# Designing a minibinder against a cyanobacterial antitoxin domain

A site that mixes exposed hydrophobic side chains with both acidic and basic groups asks a binder to cover nonpolar surface without leaving charges stranded. Here such a site spanned helices and loops of the target, an antitoxin Xre/MbcA/ParS-like toxin-binding domain-containing protein from Cyanophyceae. All structures and binding effects were computed, not measured.

Target sequence: MVALQESTQIFETVLNDLAPDECQQIVDILKSFVHPDQTEVESSLVRRLTGRSFSRAEKIKLELHSLLGYFERRRELLDDSLTASEVAALLGTSRQTSHDRLKNKTLLGVLDRGAYRFPSWQFDAEGPDGVIEGFPEVLRALNMSDFAKLNWLVRSNPILDGLTPIAALKQGLKERVIQEALGVGVL

Starting 69-residue binder: METEKEFAIRAYRAKNALFPEGFPKPDLPESERMLRILIKIVADGDGPRYFSLEQQRAIVDAAEELARR

The predicted pose of the binder on its target:
Amino acid sequence: MVALQESTQIFETVLNDLAPDECQQIVDILKSFVHPDQTEVESSLVRRLTGRSFSRAEKIKLELHSLLGYFERRRELLDDSLTASEVAALLGTSRQTSHDRLKNKTLLGVLDRGAYRFPSWQFDAEGPDGVIEGFPEVLRALNMSDFAKLNWLVRSNPILDGLTPIAALKQGLKERVIQEALGVGVL
Amino acid sequence: METEKEFAIRAYRAKNALFPEGFPKPDLPESERMLRILIKIVADGDGPRYFSLEQQRAIVDAAEELARR
Repeated sequence: MVALQESTQIFETVLNDLAPDECQQIVDILKSFVHPDQTEVESSLVRRLTGRSFSRAEKIKLELHSLLGYFERRRELLDDSLTASEVAALLGTSRQTSHDRLKNKTLLGVLDRGAYRFPSWQFDAEGPDGVIEGFPEVLRALNMSDFAKLNWLVRSNPILDGLTPIAALKQGLKERVIQEALGVGVL
Repeated sequence: METEKEFAIRAYRAKNALFPEGFPKPDLPESERMLRILIKIVADGDGPRYFSLEQQRAIVDAAEELARR
């Protein structure tokens, strides 16, 4: 009974923080398990790769864990971010200039709940146009969504010897970071 | 012969190629959604907790093949 109560409290905390579209994504996953018309055929790939079959309950847990981890990661990455007006104040420009730089890929912004959020770590008072040197070149080299670019830029990268791409840029490794950005998705 | 570092780089690249939007999409076929979960486990370094090295290589190979489509 105690373990069930703790699980319920954790679930309620997560659900209270979810947006309607996030709740809908959870519902869509659960709906896919109500209509299991593809399950036997599709599970043969997983069995070949892993040497085992996953039960319906295990698959539900894996998919929900993955999706909830994505929601948590997104919130974490946007926690330290600025609005367009705050960027304008920081750079001594207008709010419109912030949106123009979004379009020109000279700033990174992610649309979140109807407004753009600009990760604060991209800004450097000593850098060209107020951002880390080389940053716009990396943004243009990445063939990814804005959120995927955000996630790529702040994760430890084994090709960069464990540095994040942002840390590598701050260390002056611009050409290496640009080369890795150009290689994303090239197999 | 593939080194540990070469394998980690292959897994990392395969994962990134399969997540160009930065999140799993629930409207994909189940096998694709499961493979994307598996490659993320391997690329994040958790593969040894669940899979033999041979299984991890098979997961990376399948992820690379999917990414090329």

Each mutant was built from, and compared with, the best design so far, called the reference. Mutations always refer to the binder, and target residues are marked as such.

## Helical contacts and the connecting loop

The first mutant combined I9Y and S31K. I9, in helix 1, had rested on target P158 and I159, and S31, in helix 2, on target E42. In short, predicted binding was far worse. No reliable pose emerged, so contacts could not explain the loss.

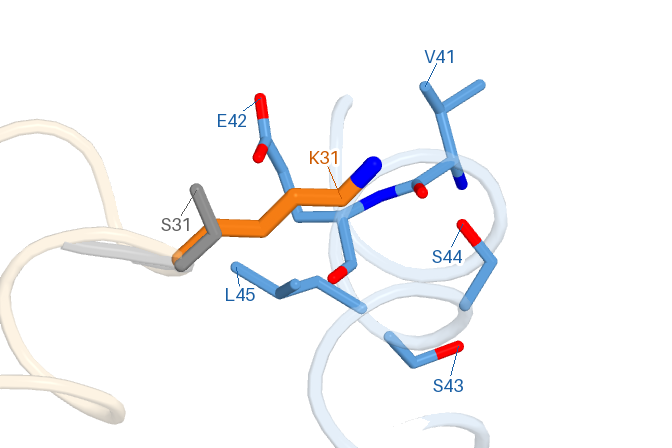
S31K overlaid on the earlier pose near target E42 and L45, with the old side chain gray, the new one orange and target residues blue. Each close-up shows one of several predicted models, with close polar atoms joined by dashes; some don't hold up in repeat predictions, and the text doesn't count them.

G22T altered a loop glycine that grazed target Y70 and F147, and I37M a helix 2 residue lying against target L62, E63 and S66. So edited, the binder was predicted to bind less strongly. M37 kept those partners and T22 packed against target Y70 and F147, but backbone hydrogen bonds to target S145 and the R13 salt bridge to target E180 disappeared, suggesting a displaced loop.

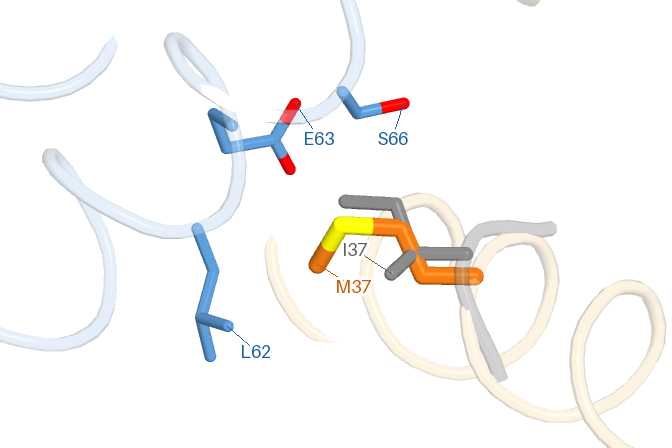
I37M beside target L62, E63 and S66.

In helix 4, Q55R replaced a hydrogen-bond partner of the target T50 backbone, and E64D shortened a residue skimming target L187. The modelled complex was about as tight as the reference. R55 bonded to the target R48 backbone instead, and R68 reached target L187, perhaps offsetting lost backbone bonds to target S145.

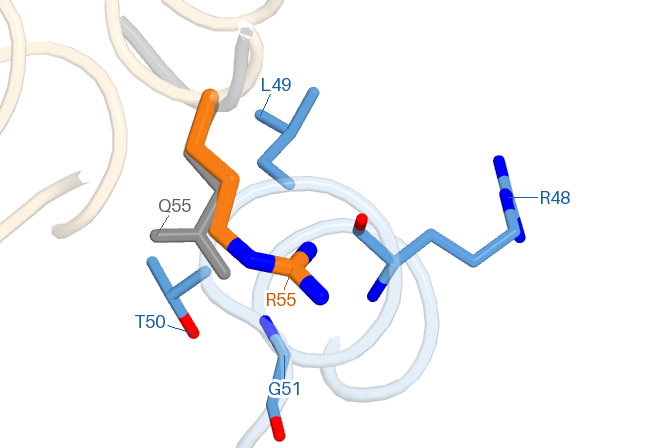
Q55R beside target R48 and T50.

R33H changed the salt-bridge partner of target E63, while I37Y enlarged the side chain on target L62, E63 and S66. In a word, the prediction was worse. H33 still touched target E63 without the bridge, Y37 lost target L62, and the backbone bonds to target S145 broke. Any of these losses could have contributed.

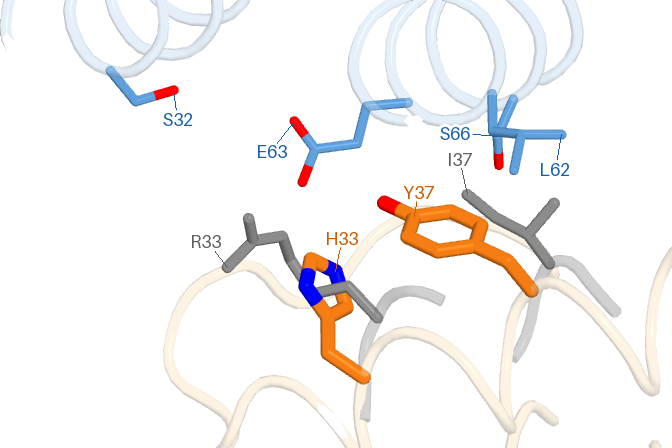
I37Y and R33H near target L62, E63 and S66.

M34K replaced a methionine lying on target V46 and K59, and Q55Y the glutamine bonded to target T50. With these mutations, the binder was expected to bind far less strongly. Its placement was uncertain, although burying a lysine charge against valine would plausibly be costly.

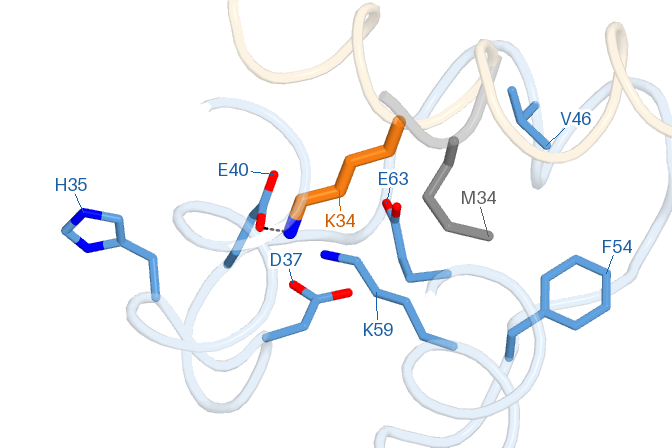
M34K near target V46, F54 and K59.

R33A and D44F replaced the helix 2 residues that paired with target E63 and R155, respectively. The computed complex was far weaker than the reference. A33 made no lasting contact, and F44 leaned on target R155, probably a poor exchange for the salt bridges.

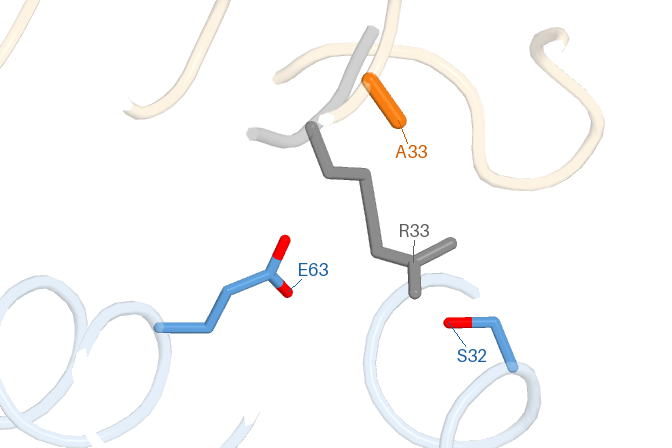
R33A near target S32 and E63.

## Helix 1 and neighbouring patches

Y12F removed a hydroxyl from a residue hydrogen-bonded to target W152 and N157, and L38F enlarged one touching target T50. The predicted effect, in a word, was better. F12 kept its packing on target N157, P158 and I159, while F38 spanned target V46, T50 and F54, possibly outweighing the lost hydrogen bonds. Both mutations entered the reference.

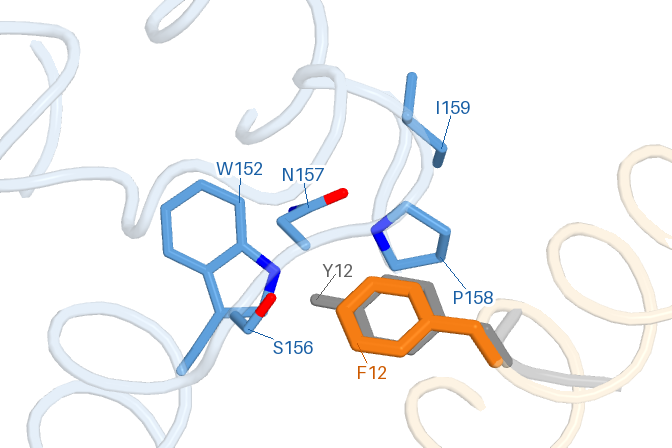
Y12F beside target W152, N157, P158 and I159.

R13N shortened an arginine that lay on target I159 and paired with target E180, while G22L added bulk near target Y70. This pair was predicted to weaken binding. L22 reached target Y70, F147 and N151, but apparently could not repay the loss of the salt bridge and of the E21 backbone bond to target S145.

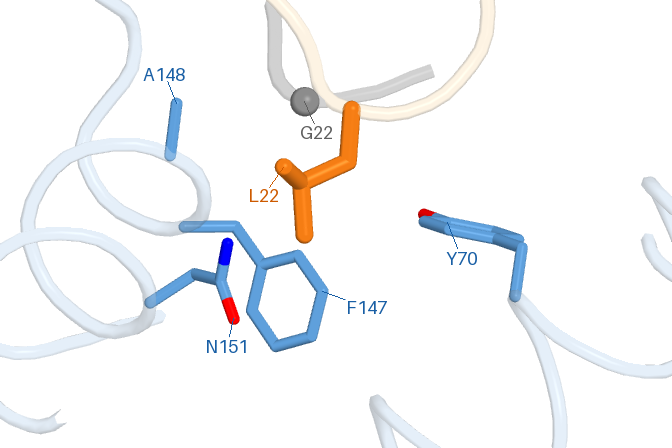
G22L among target Y70, F147 and N151.

A17L and S31R enlarged residues that contacted target L187 and L45, respectively. The modelled complex was less tight than the reference. Both contacts persisted and L17 added target G185, leaving the decline unexplained.

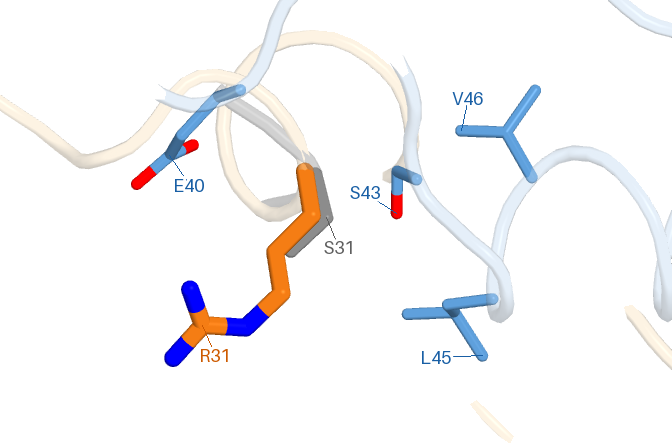
S31R near target E40, L45 and V46.

N16L changed a residue brushing target M144, W152 and V184, and Q55H the partner of target T50. The prediction was essentially neutral. L16 settled against target W152 and V184, and H55 kept the backbone bond while adding target L49 and G51. I59 lost target L49, which may have offset these gains.

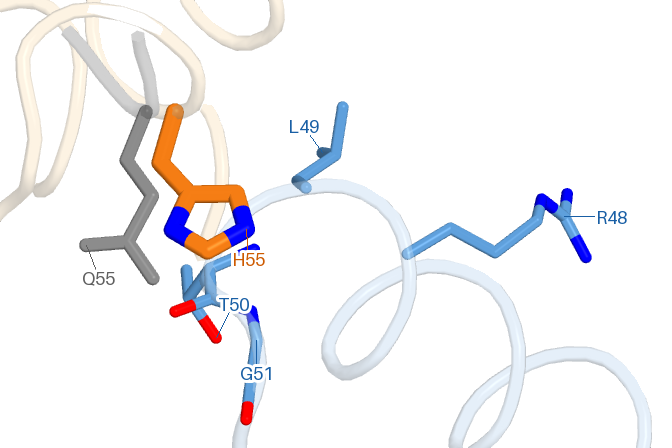
Q55H beside target L49, T50 and G51.

A8L and A14P replaced helix 1 alanines in marginal contact with target P158 and L187, respectively. The edited binder was predicted to bind far less strongly. It had no dependable pose, possibly because proline, lacking an amide hydrogen, disrupted the helix.

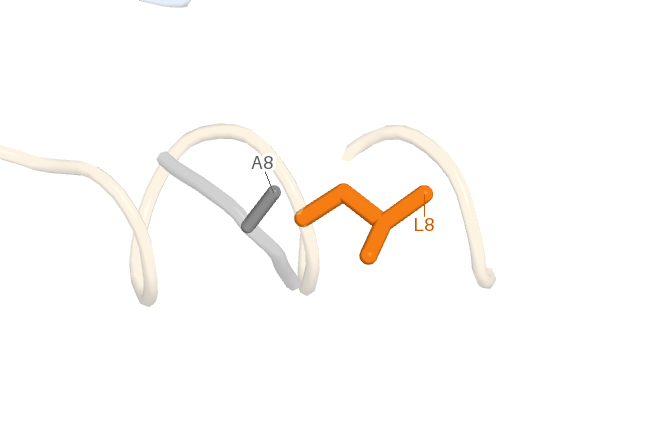
A8L overlaid on the earlier pose, with no target residue close enough to draw.

F12Y restored the hydroxyl to the ring on target N157, P158 and I159, and Y50L changed a helix 3 residue with no stable target contact. The computed complex was about as tight as the reference. Y12 regained its hydrogen bonds while the loop lost its backbone bonds to target S145, possibly an even trade.

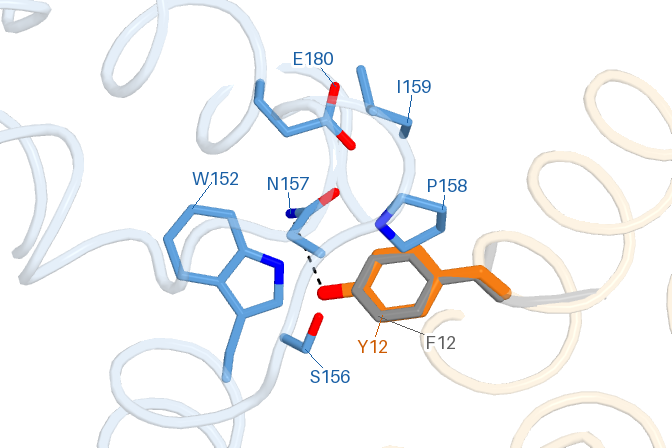
F12Y beside target W152, N157 and P158.

F12Y was next paired with K15M, which removed a positive charge near target R155. Neutral best described the predicted effect. Y12 bonded to target N157 but left target I159, and M15 only grazed target R155. Lost packing may have cancelled any relief of repulsion.

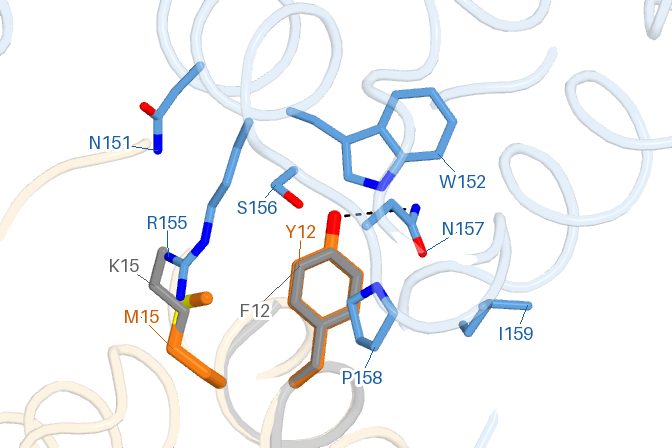
F12Y and K15M near target R155, N157 and P158.

## The loop and its flanking helices

K5I replaced the salt-bridge partner of target D161, and F23W enlarged a loop residue resting on target Y70. With both mutations, weaker binding was expected. I5 met target P158 and I159, and W23 covered target S66, L67 and Y70. The missing bridge or the bulkier loop could have been responsible.

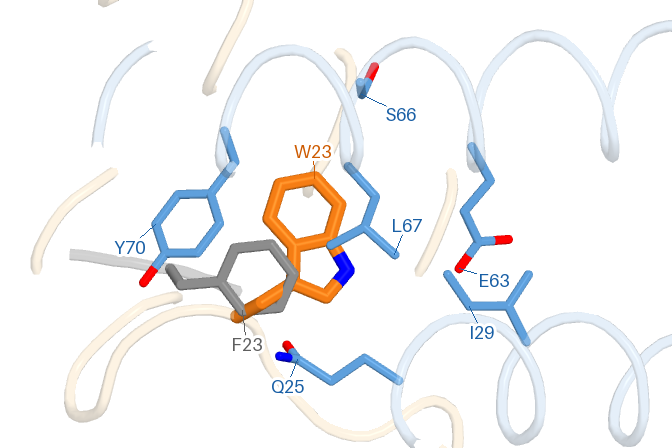
F23W beside target S66, L67 and Y70.

I37L reshaped the residue on target L62, E63 and S66, and F38L removed the ring spanning target V46, T50 and F54. The modelled complex was far less tight than the reference. L37 lost target S66 and L38 retained only target T50, suggesting that close fit along helix 2 mattered.

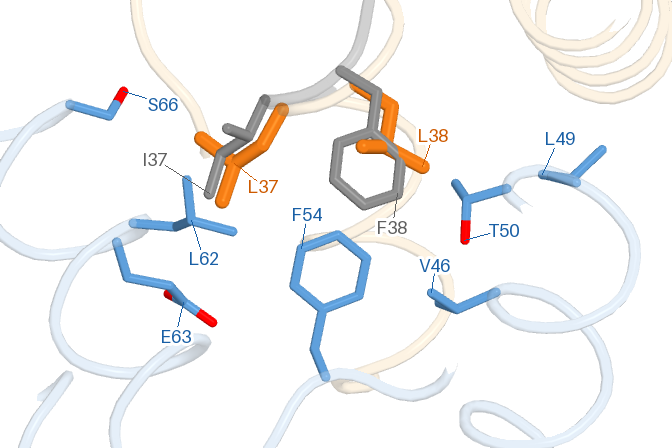
I37L and F38L near target V46, T50, F54, L62 and S66.

K15M, beside target R155, was combined with F23G, which deleted the ring on target Y70. In a word, predicted binding was better. M15 and G23 made only glancing contacts, but target R155 now packed against F12 and hydrogen-bonded to the A43 backbone. Because K15M had been neutral alongside F12Y, a freer loop may have helped, although neither mutation was tested alone. Both entered the reference.

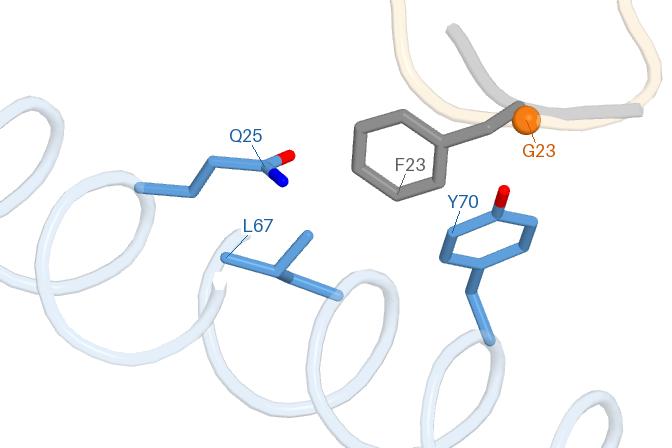
F23G near target L67 and Y70.

K5L replaced the lysine paired with target D161, and E21I a loop residue with a backbone hydrogen bond to target S145. These mutations were predicted to weaken binding greatly. L5 merely brushed target P158 and I21 held no persistent contact, so losing one or both polar links was the likely cause.

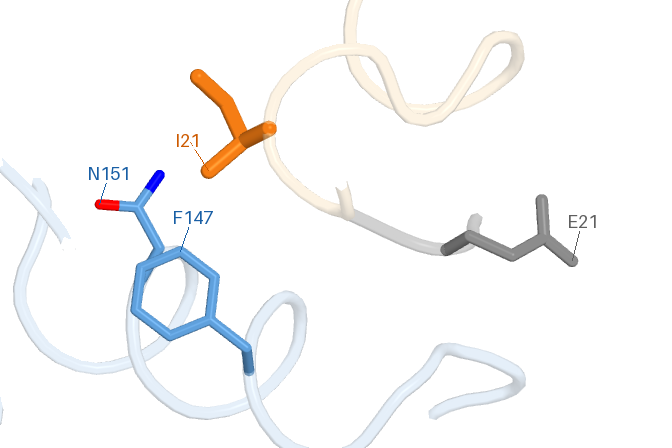
E21I near target F147 and N151, with the old binder overlaid on the new pose.

## What the target wants from a binder

The best design carried Y12F, K15M, F23G and L38F. Its interface was modelled with confidence, and its predicted binding was far better than that of the starting design.

Final sequence: METEKEFAIRAFRAMNALFPEGGPKPDLPESERMLRIFIKIVADGDGPRYFSLEQQRAIVDAAEELARR

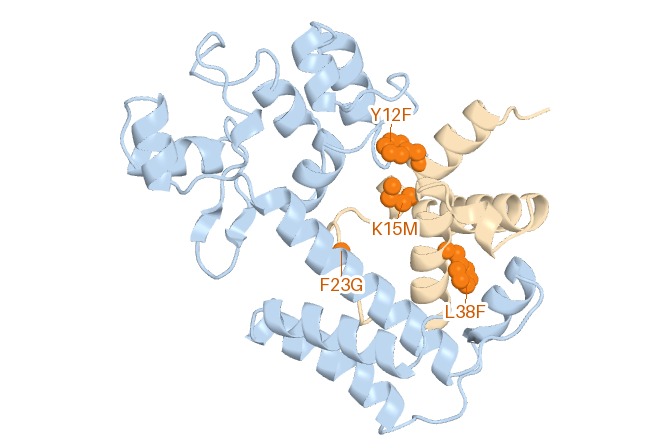
The final complex, with the target pale blue, the binder pale orange and side chains that differ from the start as orange spheres.

The predictions favored a hydrophobic face on helix 2: methionine at 34, isoleucine at 37 and phenylalanine at 38, covering target V46, T50, F54 and L62. On helix 1, they favored I9 and either phenylalanine or tyrosine at 12 against target P158. Around this packing, the best model kept K5, R13, E30, R33 and D44 paired with target D161, E180, K59, E63 and R155, respectively. It also had an uncharged residue at 15, glycines at 22 and 23, and loop backbone bonds to target S145. Position 55 tolerated glutamine, arginine or histidine, each bonding to the target backbone.

Because mutations came in pairs, individual contributions remained inferences. With that caveat, the predictions argued against trading salt bridges for nonpolar contacts, enlarging positions 22 or 31, replacing I37, placing a charge at 34, or putting proline in helix 1.